Mutating a nanobody against an ArnR1-like winged helix-turn-helix protein

The target was the ArnR1-like winged helix-turn-helix domain-containing protein from a Thorarchaeota archaeon: MNIQYISQPRVKELLLQLKWGDRFEEEMREALEAIHESELDFEQIKRELTESGLVLQLRGEGGNPYLALTDMGQAIADLLHEIEFILTPR

The starting nanobody, numbered sequentially along its chain, was: QVQLQESGGGLVQAGGSLRLSCAASAALSDFIWYGWYRQAPGKERAAAAAAHRNGGAVAADSVKGRFTISRDNAKNTVYLQMNSLKPEDTAVYYCAADDFSRGFAYYWGQGTQVTVSS

Backbone model:
Amino acid sequence: MNIQYISQPRVKELLLQLKWGDRFEEEMREALEAIHESELDFEQIKRELTESGLVLQLRGEGGNPYLALTDMGQAIADLLHEIEFILTPR
Amino acid sequence: QVQLQESGGGLVQAGGSLRLSCAASAALSDFIWYGWYRQAPGKERAAAAAAHRNGGAVAADSVKGRFTISRDNAKNTVYLQMNSLKPEDTAVYYCAADDFSRGFAYYWGQGTQVTVSS
């Protein structure tokens, strides 16, 4: 896991969406598939982020799997958001 | 076959604390993540708190700031510290773990009852 991996469009989008709250896995898959500028599919990203300890796949009361940031993943997502905010022209 | 055994449940008054324990028959480093699910009466089993083997943790919104997951690798034991307990925390609490060999939480304990009286 490194900054180059996290900067890839689908990986960054996953982390930034999860920054604002947990997401059902199917909704996240659909959102990432709409981003055509990446060779990484959802399952590869999920596996890598889970193995690195940034994201966990869990089940809620409805039984549907959802993705959640760990506290480490939240810290990374917050930093990504701050970097993008600073770099955006005003 | 991995065995998980919970202990430490019981009856507690609202505002009180409990610590649950989960003894694993395998090294905790064999799992990608471990944690706690709970099942309240009439509801499906849902995640309460979980941790990655490298330390990253997650908690359900309903328990954030009140429940803390920890571990003792030498004893192959996972703990759930539950503070500021509320009646809605009443549930059977299950230890859970996953090594990604089969996806979602695959190994389950038998459960321990936590009852929070008002």
């Amino acid at each position: 896991m490194n900054i180059q991996y996290i900067s890839q469009p689908r990986v960054k989008e996953l982390l930034l969406q999860l920054k604002w709250g947990d997401r059902f896995e199917e909704e996240m898959r659909e959102a990432l598939e709409a981003i055509h500028e990446s060779e990484l599919d959802f399952e590869q990203i999920k596996r890598e982020l889970t193995e690195s300890g940034l994201v966990l796949q869990l089940r809620g009361e409805g039984g549907n799997p959802y993705l959640a940031l760990t506290d480490m993943g939240q810290a990374i997502a917050d930093l990504l958001h701050e970097i993008e905010f600073i770099l955006t022209p005003r | 076959q991995v065995q998980l055994q919970e202990s430490g449940g019981g009856l507690v008054q609202a505002g009180g604390s409990l610590r649950l324990s989960c003894a694993a028959s395998a090294a905790l480093s064999d799992f990608i993540w471990y944690g706690w699910y709970r099942q309240a009466p009439g509801k499906e089993r849902a995640a309460a708190a979980a941790a990655h083997r490298n330390g990253g943790a997650v908690a359900a919104d309903s328990v954030k700031g009140r429940f803390t997951i920890s571990r003792d690798n030498a004893k192959n034991t996972v703990y759930l510290q539950m503070n500021s307990l509320k009646p809605e925390d009443t549930a059977v609490y299950y230890c859970a773990a996953d090594d990604f060999s089969r996806g979602f939480a695959y190994y389950w304990g038998q459960g321990t009852q936590v009852t929070v009286s008002s």

All structures and outcomes described here were computed, not measured in experiments.

The first mutant combined Ile32 to Leu in CDR1 with Asp98 to Gln in CDR3, and was predicted to strengthen binding. Ile32 had only grazed target Thr50, whereas Leu32 rested against it. Asp98 had lacked a steady partner, while the longer, neutral Gln98 hydrogen-bonded to target Gln57. The nanobody also shifted, giving up some framework contacts and bringing its Tyr106 onto target Gln57 and Arg59. Neither mutation could be credited alone, and both were kept in the current lead.

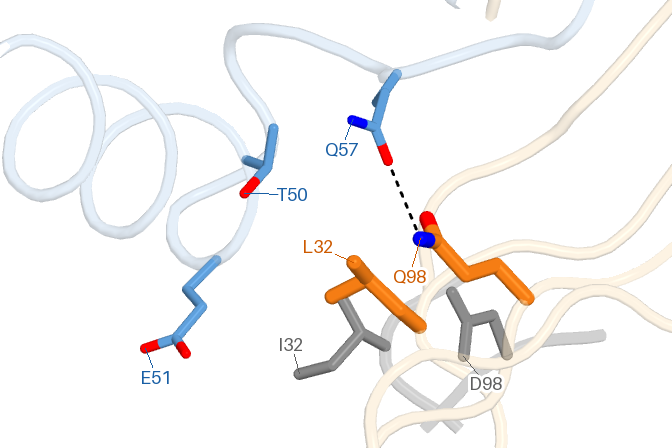
Ile32 to Leu and Asp98 to Gln near target Thr50, Glu51 and Gln57, with old side chains gray, new ones orange and target residues blue. In every panel, a dashed line is a polar contact in that particular model; the text goes by what most predictions agree on, which may be fewer bonds.

Gly56 to Ala, in CDR2, was predicted to boost binding. Glycine had made only glancing contact with the target, but alanine settled against target Thr70 and Met72, probably filling a small gap with its methyl group. Nanobody His52 also gained a hydrogen bond to the backbone of target Glu51. This mutant became the current lead.

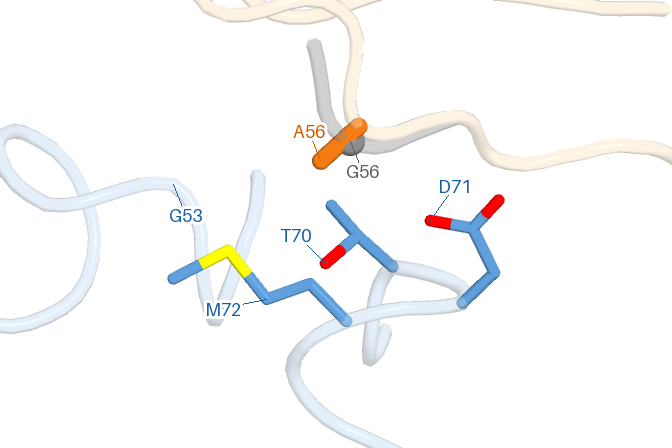
Gly56 to Ala beside target Gly53, Thr70, Asp71 and Met72.

Ala56 to Pro with Val58 to Ala, both in CDR2, left predicted binding about the same. The compact proline ring kept the contacts with target Thr70 and Met72. Shortening Val58 removed most of its packing against target Leu56, Ala68 and Thr70, while nanobody Tyr106 picked up target Leu58. Gains and losses may have cancelled, and neither mutation was kept.

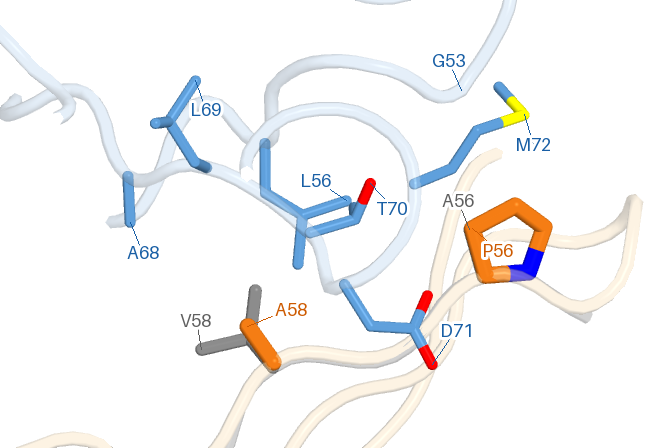
Ala56 to Pro and Val58 to Ala near target Leu56, Ala68, Thr70 and Met72.

Ala50 to Leu and Ala56 to Val in CDR2, together with Phe100 to Gly in CDR3, were predicted to weaken binding greatly. In the current lead, Ala50 brushed target Leu56, Ala56 sat against target Thr70 and Met72, and Phe100 lay on target Glu51. The mutant could not be placed reliably on the target and was dropped. Crowding by the larger CDR2 side chains was one possible cause.

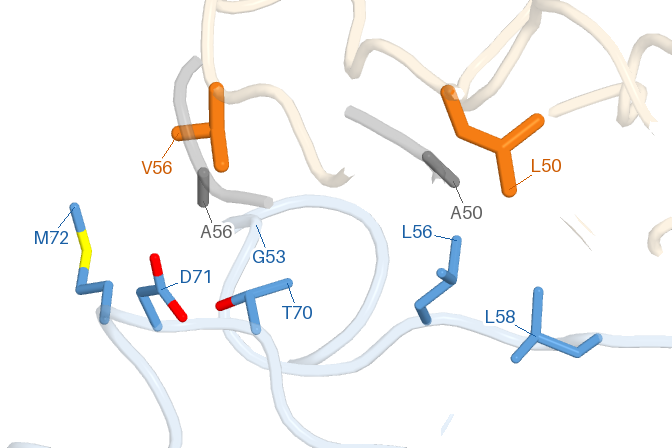
Ala56 to Val and Ala50 to Leu near target Leu56, Leu58, Thr70 and Met72.

Pairing Ala50 to Leu with Tyr106 to Met in CDR3 was predicted to diminish binding sharply. Leu50 found hydrophobic partners in target Leu56 and Leu58. Met106, however, made no lasting contact, whereas tyrosine had hydrogen-bonded to the backbone and side chain of target Gln57 and leaned on Arg59. That loss may have outweighed the new packing, and the pair was discarded.

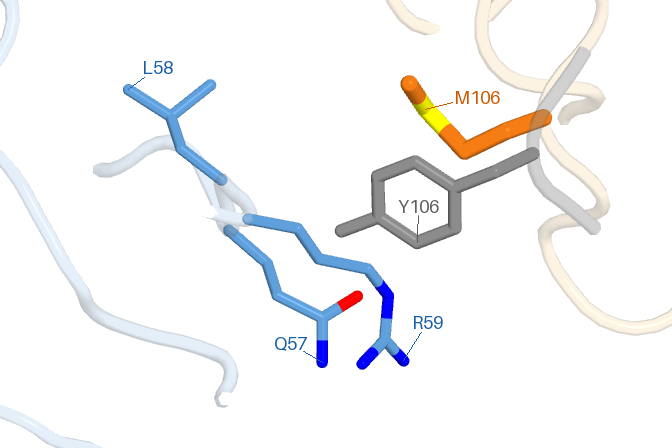
Tyr106 to Met beside target Gln57, Leu58 and Arg59.

The next mutant carried Trp33 to Phe in CDR1, Ala56 to Ser and Gln98 to Leu, and was predicted to weaken binding substantially. Phe33 kept target Leu56 but exchanged Leu58 for Thr50. Ser56 hydrogen-bonded to the backbone of target Gly53 and let go of Met72. Leu98, having no polar group, could not replace glutamine's hydrogen bond to target Gln57. Nanobody His52 and Val58 also lost packing, so no single cause stood out. None of these mutations was retained.

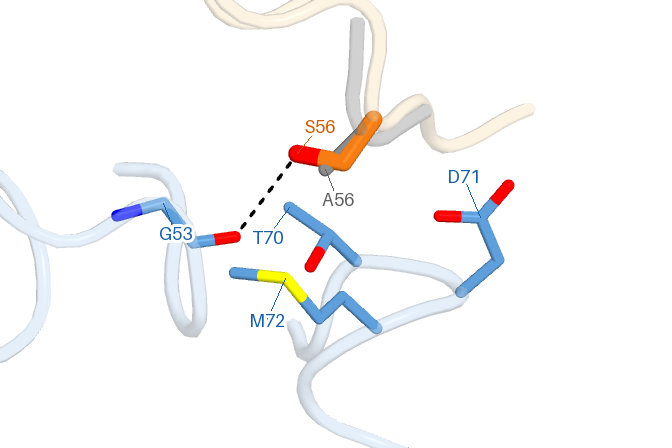
Ala56 to Ser beside target Gly53, Thr70, Asp71 and Met72.

Phe100 to Asn made no appreciable difference to predicted binding. The ring had lain against target Glu51, which asparagine scarcely reached, suggesting that this contact contributed little. The current lead kept Phe100.

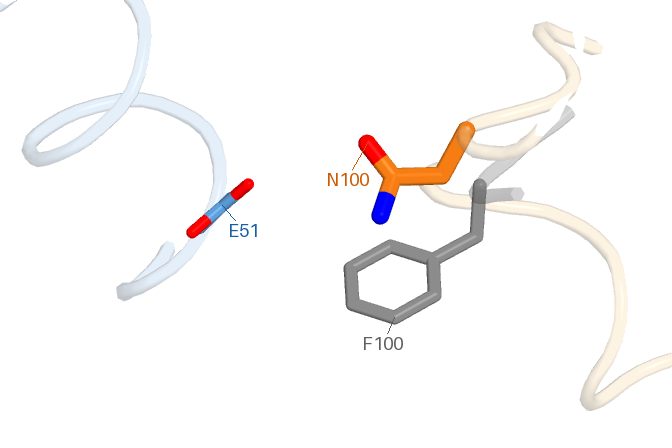
Phe100 to Asn beside target Glu51.

Two CDR3 mutations, Gln98 to Tyr and Phe100 to Arg, were together predicted to diminish binding. Neither new side chain held on to the target: the hydrogen bond from position 98 to target Gln57 disappeared, and arginine formed no salt bridge with target Glu51. The nanobody shifted, moving its Trp33 from target Leu58 toward Thr50 and breaking the bond between its Tyr37 and the backbone of target Arg59. The mutant was set aside.

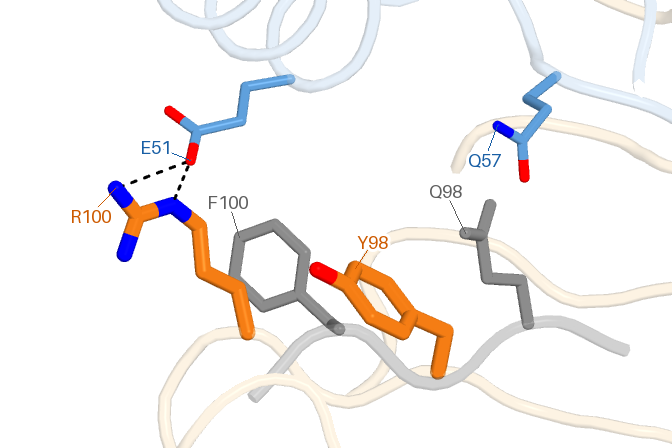
Phe100 to Arg and Gln98 to Tyr near target Glu51 and Gln57.

With Trp33 to Asn, predicted binding was essentially unchanged. The smaller side chain still met target Leu56 but no longer Leu58. Nanobody Val58 lost its packing too, while framework Tyr37 gained contact with target Arg59. The contacts did not readily explain why these losses cost so little. Trp33 stayed.

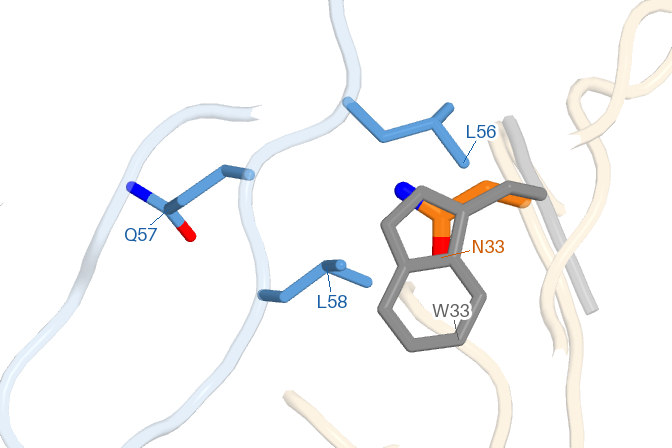
Trp33 to Asn beside target Leu56, Gln57 and Leu58.

Val58 to Glu plus Tyr106 to His was predicted to weaken binding severely. No dependable model of the complex emerged, and the mutant was rejected. Glutamate would have brought a charge to the largely nonpolar patch of target Leu56, Ala68 and Thr70, and histidine may have been unable to reproduce tyrosine's bonds to target Gln57.

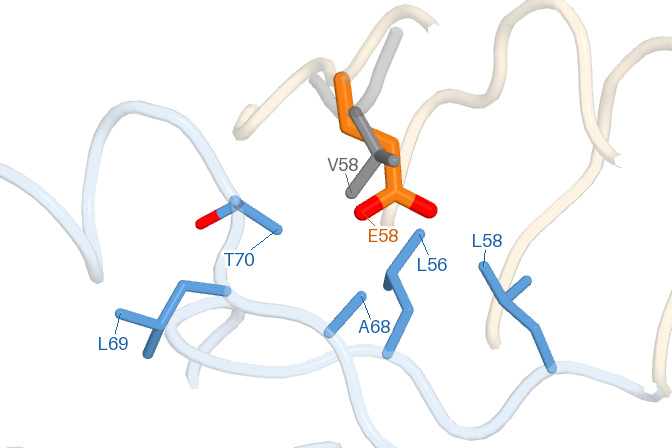
Val58 to Glu, laid onto the earlier design's pose, near target Leu56, Ala68 and Thr70.

His52 to Gln and Ala57 to His in CDR2, along with Tyr106 to Ser, were predicted to diminish binding greatly. His52 had hydrogen-bonded to the target backbone at Thr50, Glu51 and Gly53, around the end of a helix, and the backbone of Ala57 had bonded to target Asp71. With Tyr106 also replaced, several polar anchors were at risk together. The mutant's position on the target was too uncertain to show which had failed, and it was not kept.

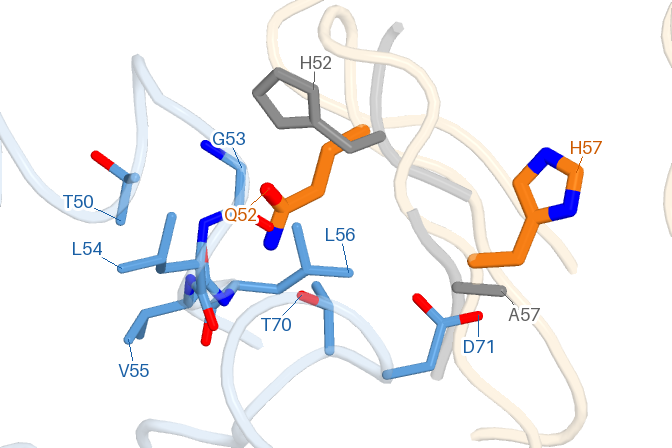
His52 to Gln and Ala57 to His, laid onto the earlier design's pose, near target Thr50, Gly53, Leu56 and Asp71.

Combining Ala56 to Glu with Tyr106 to Asn was predicted to weaken binding drastically. The modelling gave no trustworthy arrangement of the two proteins. A long, charged glutamate may have fitted poorly against target Thr70 and Met72, and asparagine may have been too short to bridge target Gln57 and Arg59 as tyrosine had. The current lead stood.

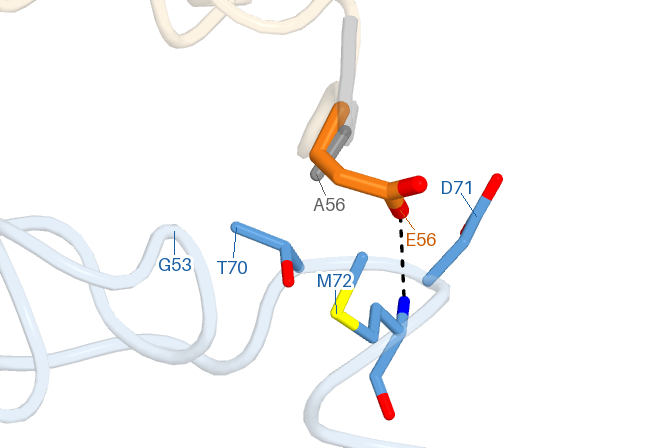
Ala56 to Glu beside target Gly53, Thr70, Asp71 and Met72.

Leu32 to Met was predicted to leave binding much as it was. The side chain moved from target Thr50 to neighboring Glu51, which nanobody Phe100 released. This looked like an even exchange, and leucine was retained.

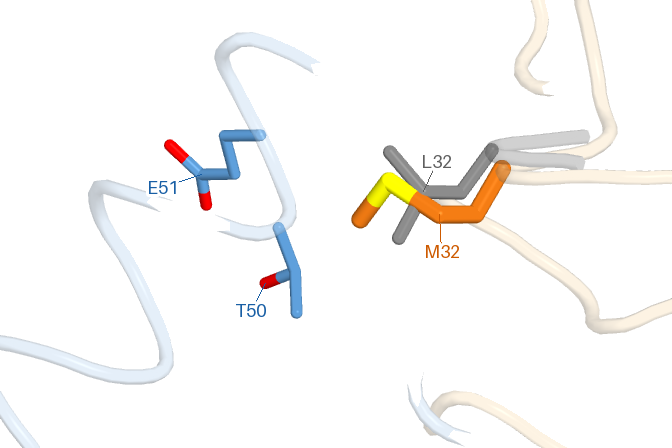
Leu32 to Met beside target Thr50 and Glu51.

Leu32 to Asn, with Phe104 to Tyr and Tyr106 to Asp in CDR3, had little net effect on predicted binding. Asn32 lost leucine's close fit to target Thr50. Phe104 had only skimmed the target, whereas Tyr104 lay against target Lys46 and Gln57. Asp106 gave up the hydrogen bonds to target Gln57 but formed a salt bridge with Arg59, which may have compensated. The mutant was not adopted.

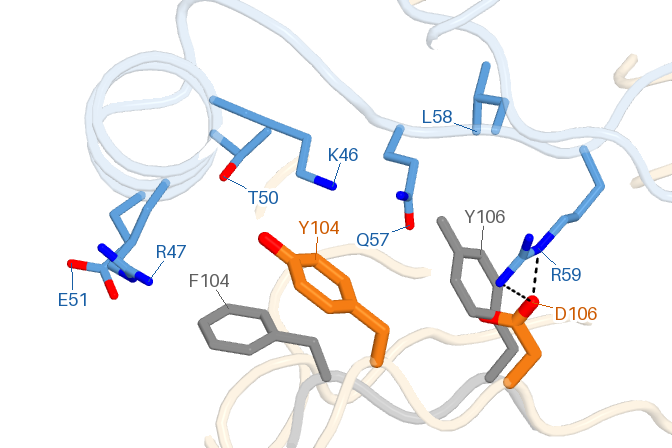
Phe104 to Tyr and Tyr106 to Asp near target Lys46, Glu51, Gln57 and Arg59.

On its own, Ala56 to Val was predicted to diminish binding sharply. No reliable complex was obtained, and alanine stayed. Since proline had been tolerated, the space beside target Thr70 and Met72 seemed to accept a compact ring but not a side chain branching next to the backbone. This mutation could also have been enough to account for the earlier triple mutant containing it.

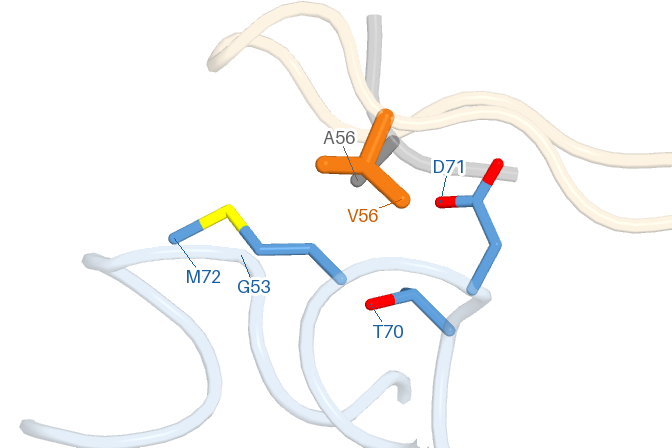
Ala56 to Val, laid onto the earlier design's pose, beside target Gly53, Thr70, Asp71 and Met72.

Ala57 to Thr, Phe104 to Tyr and Tyr106 to Asp were together predicted to strengthen binding. Thr57 preserved the backbone bonds to target Asp71 and added one through its hydroxyl. Tyr104 hydrogen-bonded to target Glu51, and Asp106 again paired with target Arg59. The earlier mutant with Tyr104 and Asp106 had shown no gain, so the difference could have come from adding Thr57, keeping Leu32, or both. All three mutations entered the current lead.

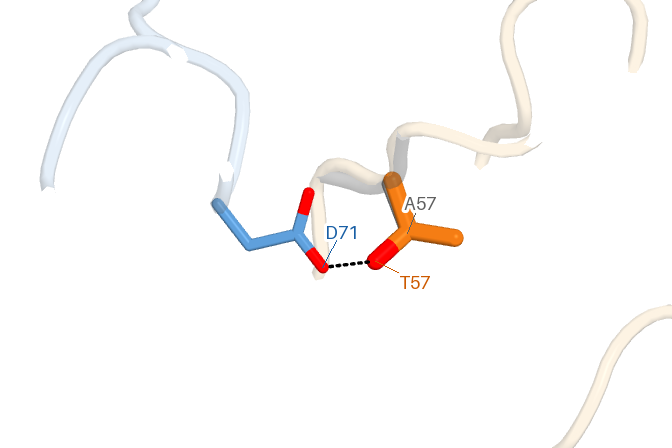
Ala57 to Thr beside target Asp71.

A mutant with Asn54 to Leu and Val58 to Ile in CDR2, plus Asp106 to Asn, was predicted to weaken binding. Leu54 touched target Ser52 but lost asparagine's hydrogen bond to its backbone. Ile58 kept valine's partners, target Leu56 and Thr70. Neutral Asn106 lost the salt bridge to target Arg59, and nanobody Trp108 also came away from that residue. The lost polar interactions were the likelier cause, and the mutant was dropped.

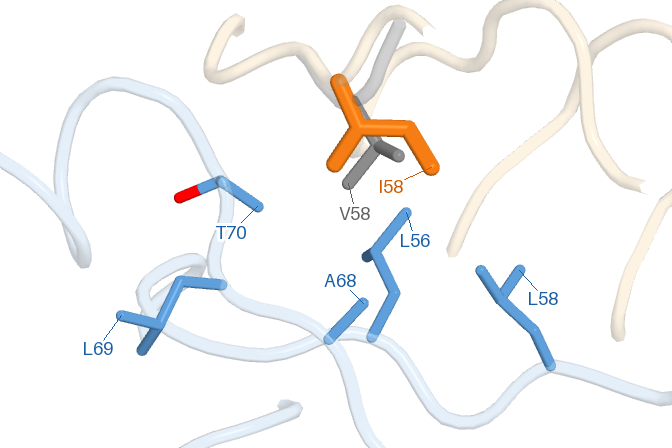
Val58 to Ile near target Leu56, Leu58, Ala68 and Thr70.

Leu32 to Ile, restoring the starting residue, left predicted binding level. Isoleucine now rested on both target Thr50 and Glu51, and nanobody Val58 regained target Ala68. This hinted that Gln98 had mattered more than Leu32 in the first mutant, although the surrounding sequence had since changed. Leu32 was kept.

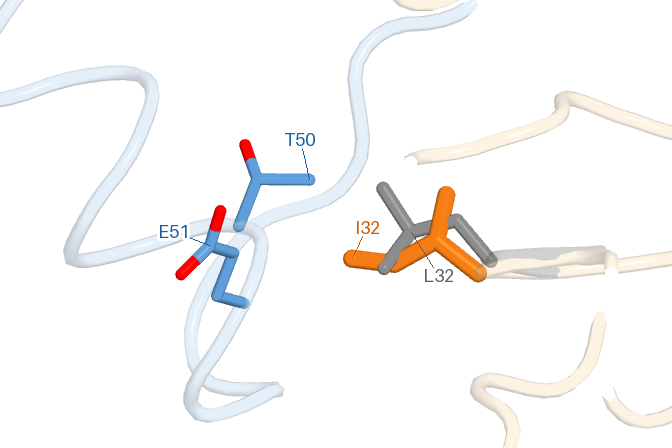
Leu32 to Ile beside target Thr50 and Glu51.

The best design carried Ile32 to Leu, Gly56 to Ala, Ala57 to Thr, Asp98 to Gln, Phe104 to Tyr and Tyr106 to Asp. Together these were predicted to boost binding greatly over the start, with a confidently modelled interface. Its sequence was: QVQLQESGGGLVQAGGSLRLSCAASAALSDFLWYGWYRQAPGKERAAAAAAHRNGATVAADSVKGRFTISRDNAKNTVYLQMNSLKPEDTAVYYCAAQDFSRGYADYWGQGTQVTVSS

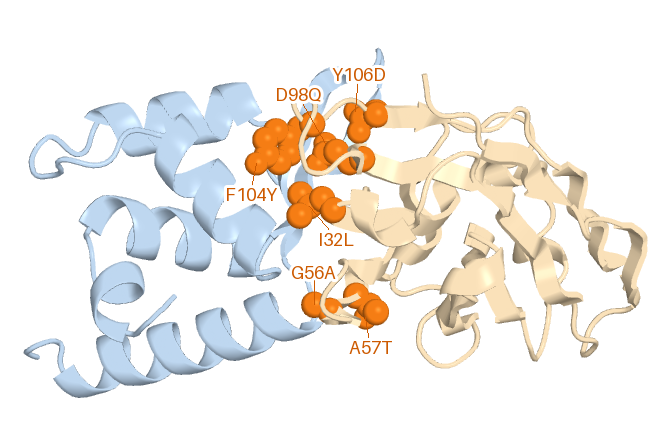
The final complex, with the target pale blue, the nanobody pale orange and side chains that differ from the start as orange spheres.

Overall, the predictions favored a closely fitted CDR2: alanine at 56 against target Thr70, threonine at 57 bonding to target Asp71, and a nonpolar residue such as valine at 58 on target Leu56. Nanobody His52 and Asn54 supplied hydrogen bonds to the target backbone from Thr50 to Gly53. In CDR3, the predictions favored matched polar partners, with glutamine at 98 for target Gln57, tyrosine at 104 for target Glu51, and aspartate or tyrosine at 106 for target Arg59. Nanobody positions 32, 33 and 100 tolerated the single mutations tried.

The clearest thing to avoid was valine at nanobody position 56. The predictions also disfavored serine or glutamate there, glutamate at 58, leucine or tyrosine at 98, and methionine, histidine, serine or asparagine at 106. Like most of the preferences above, these rested on mutants with several changes and were therefore less certain.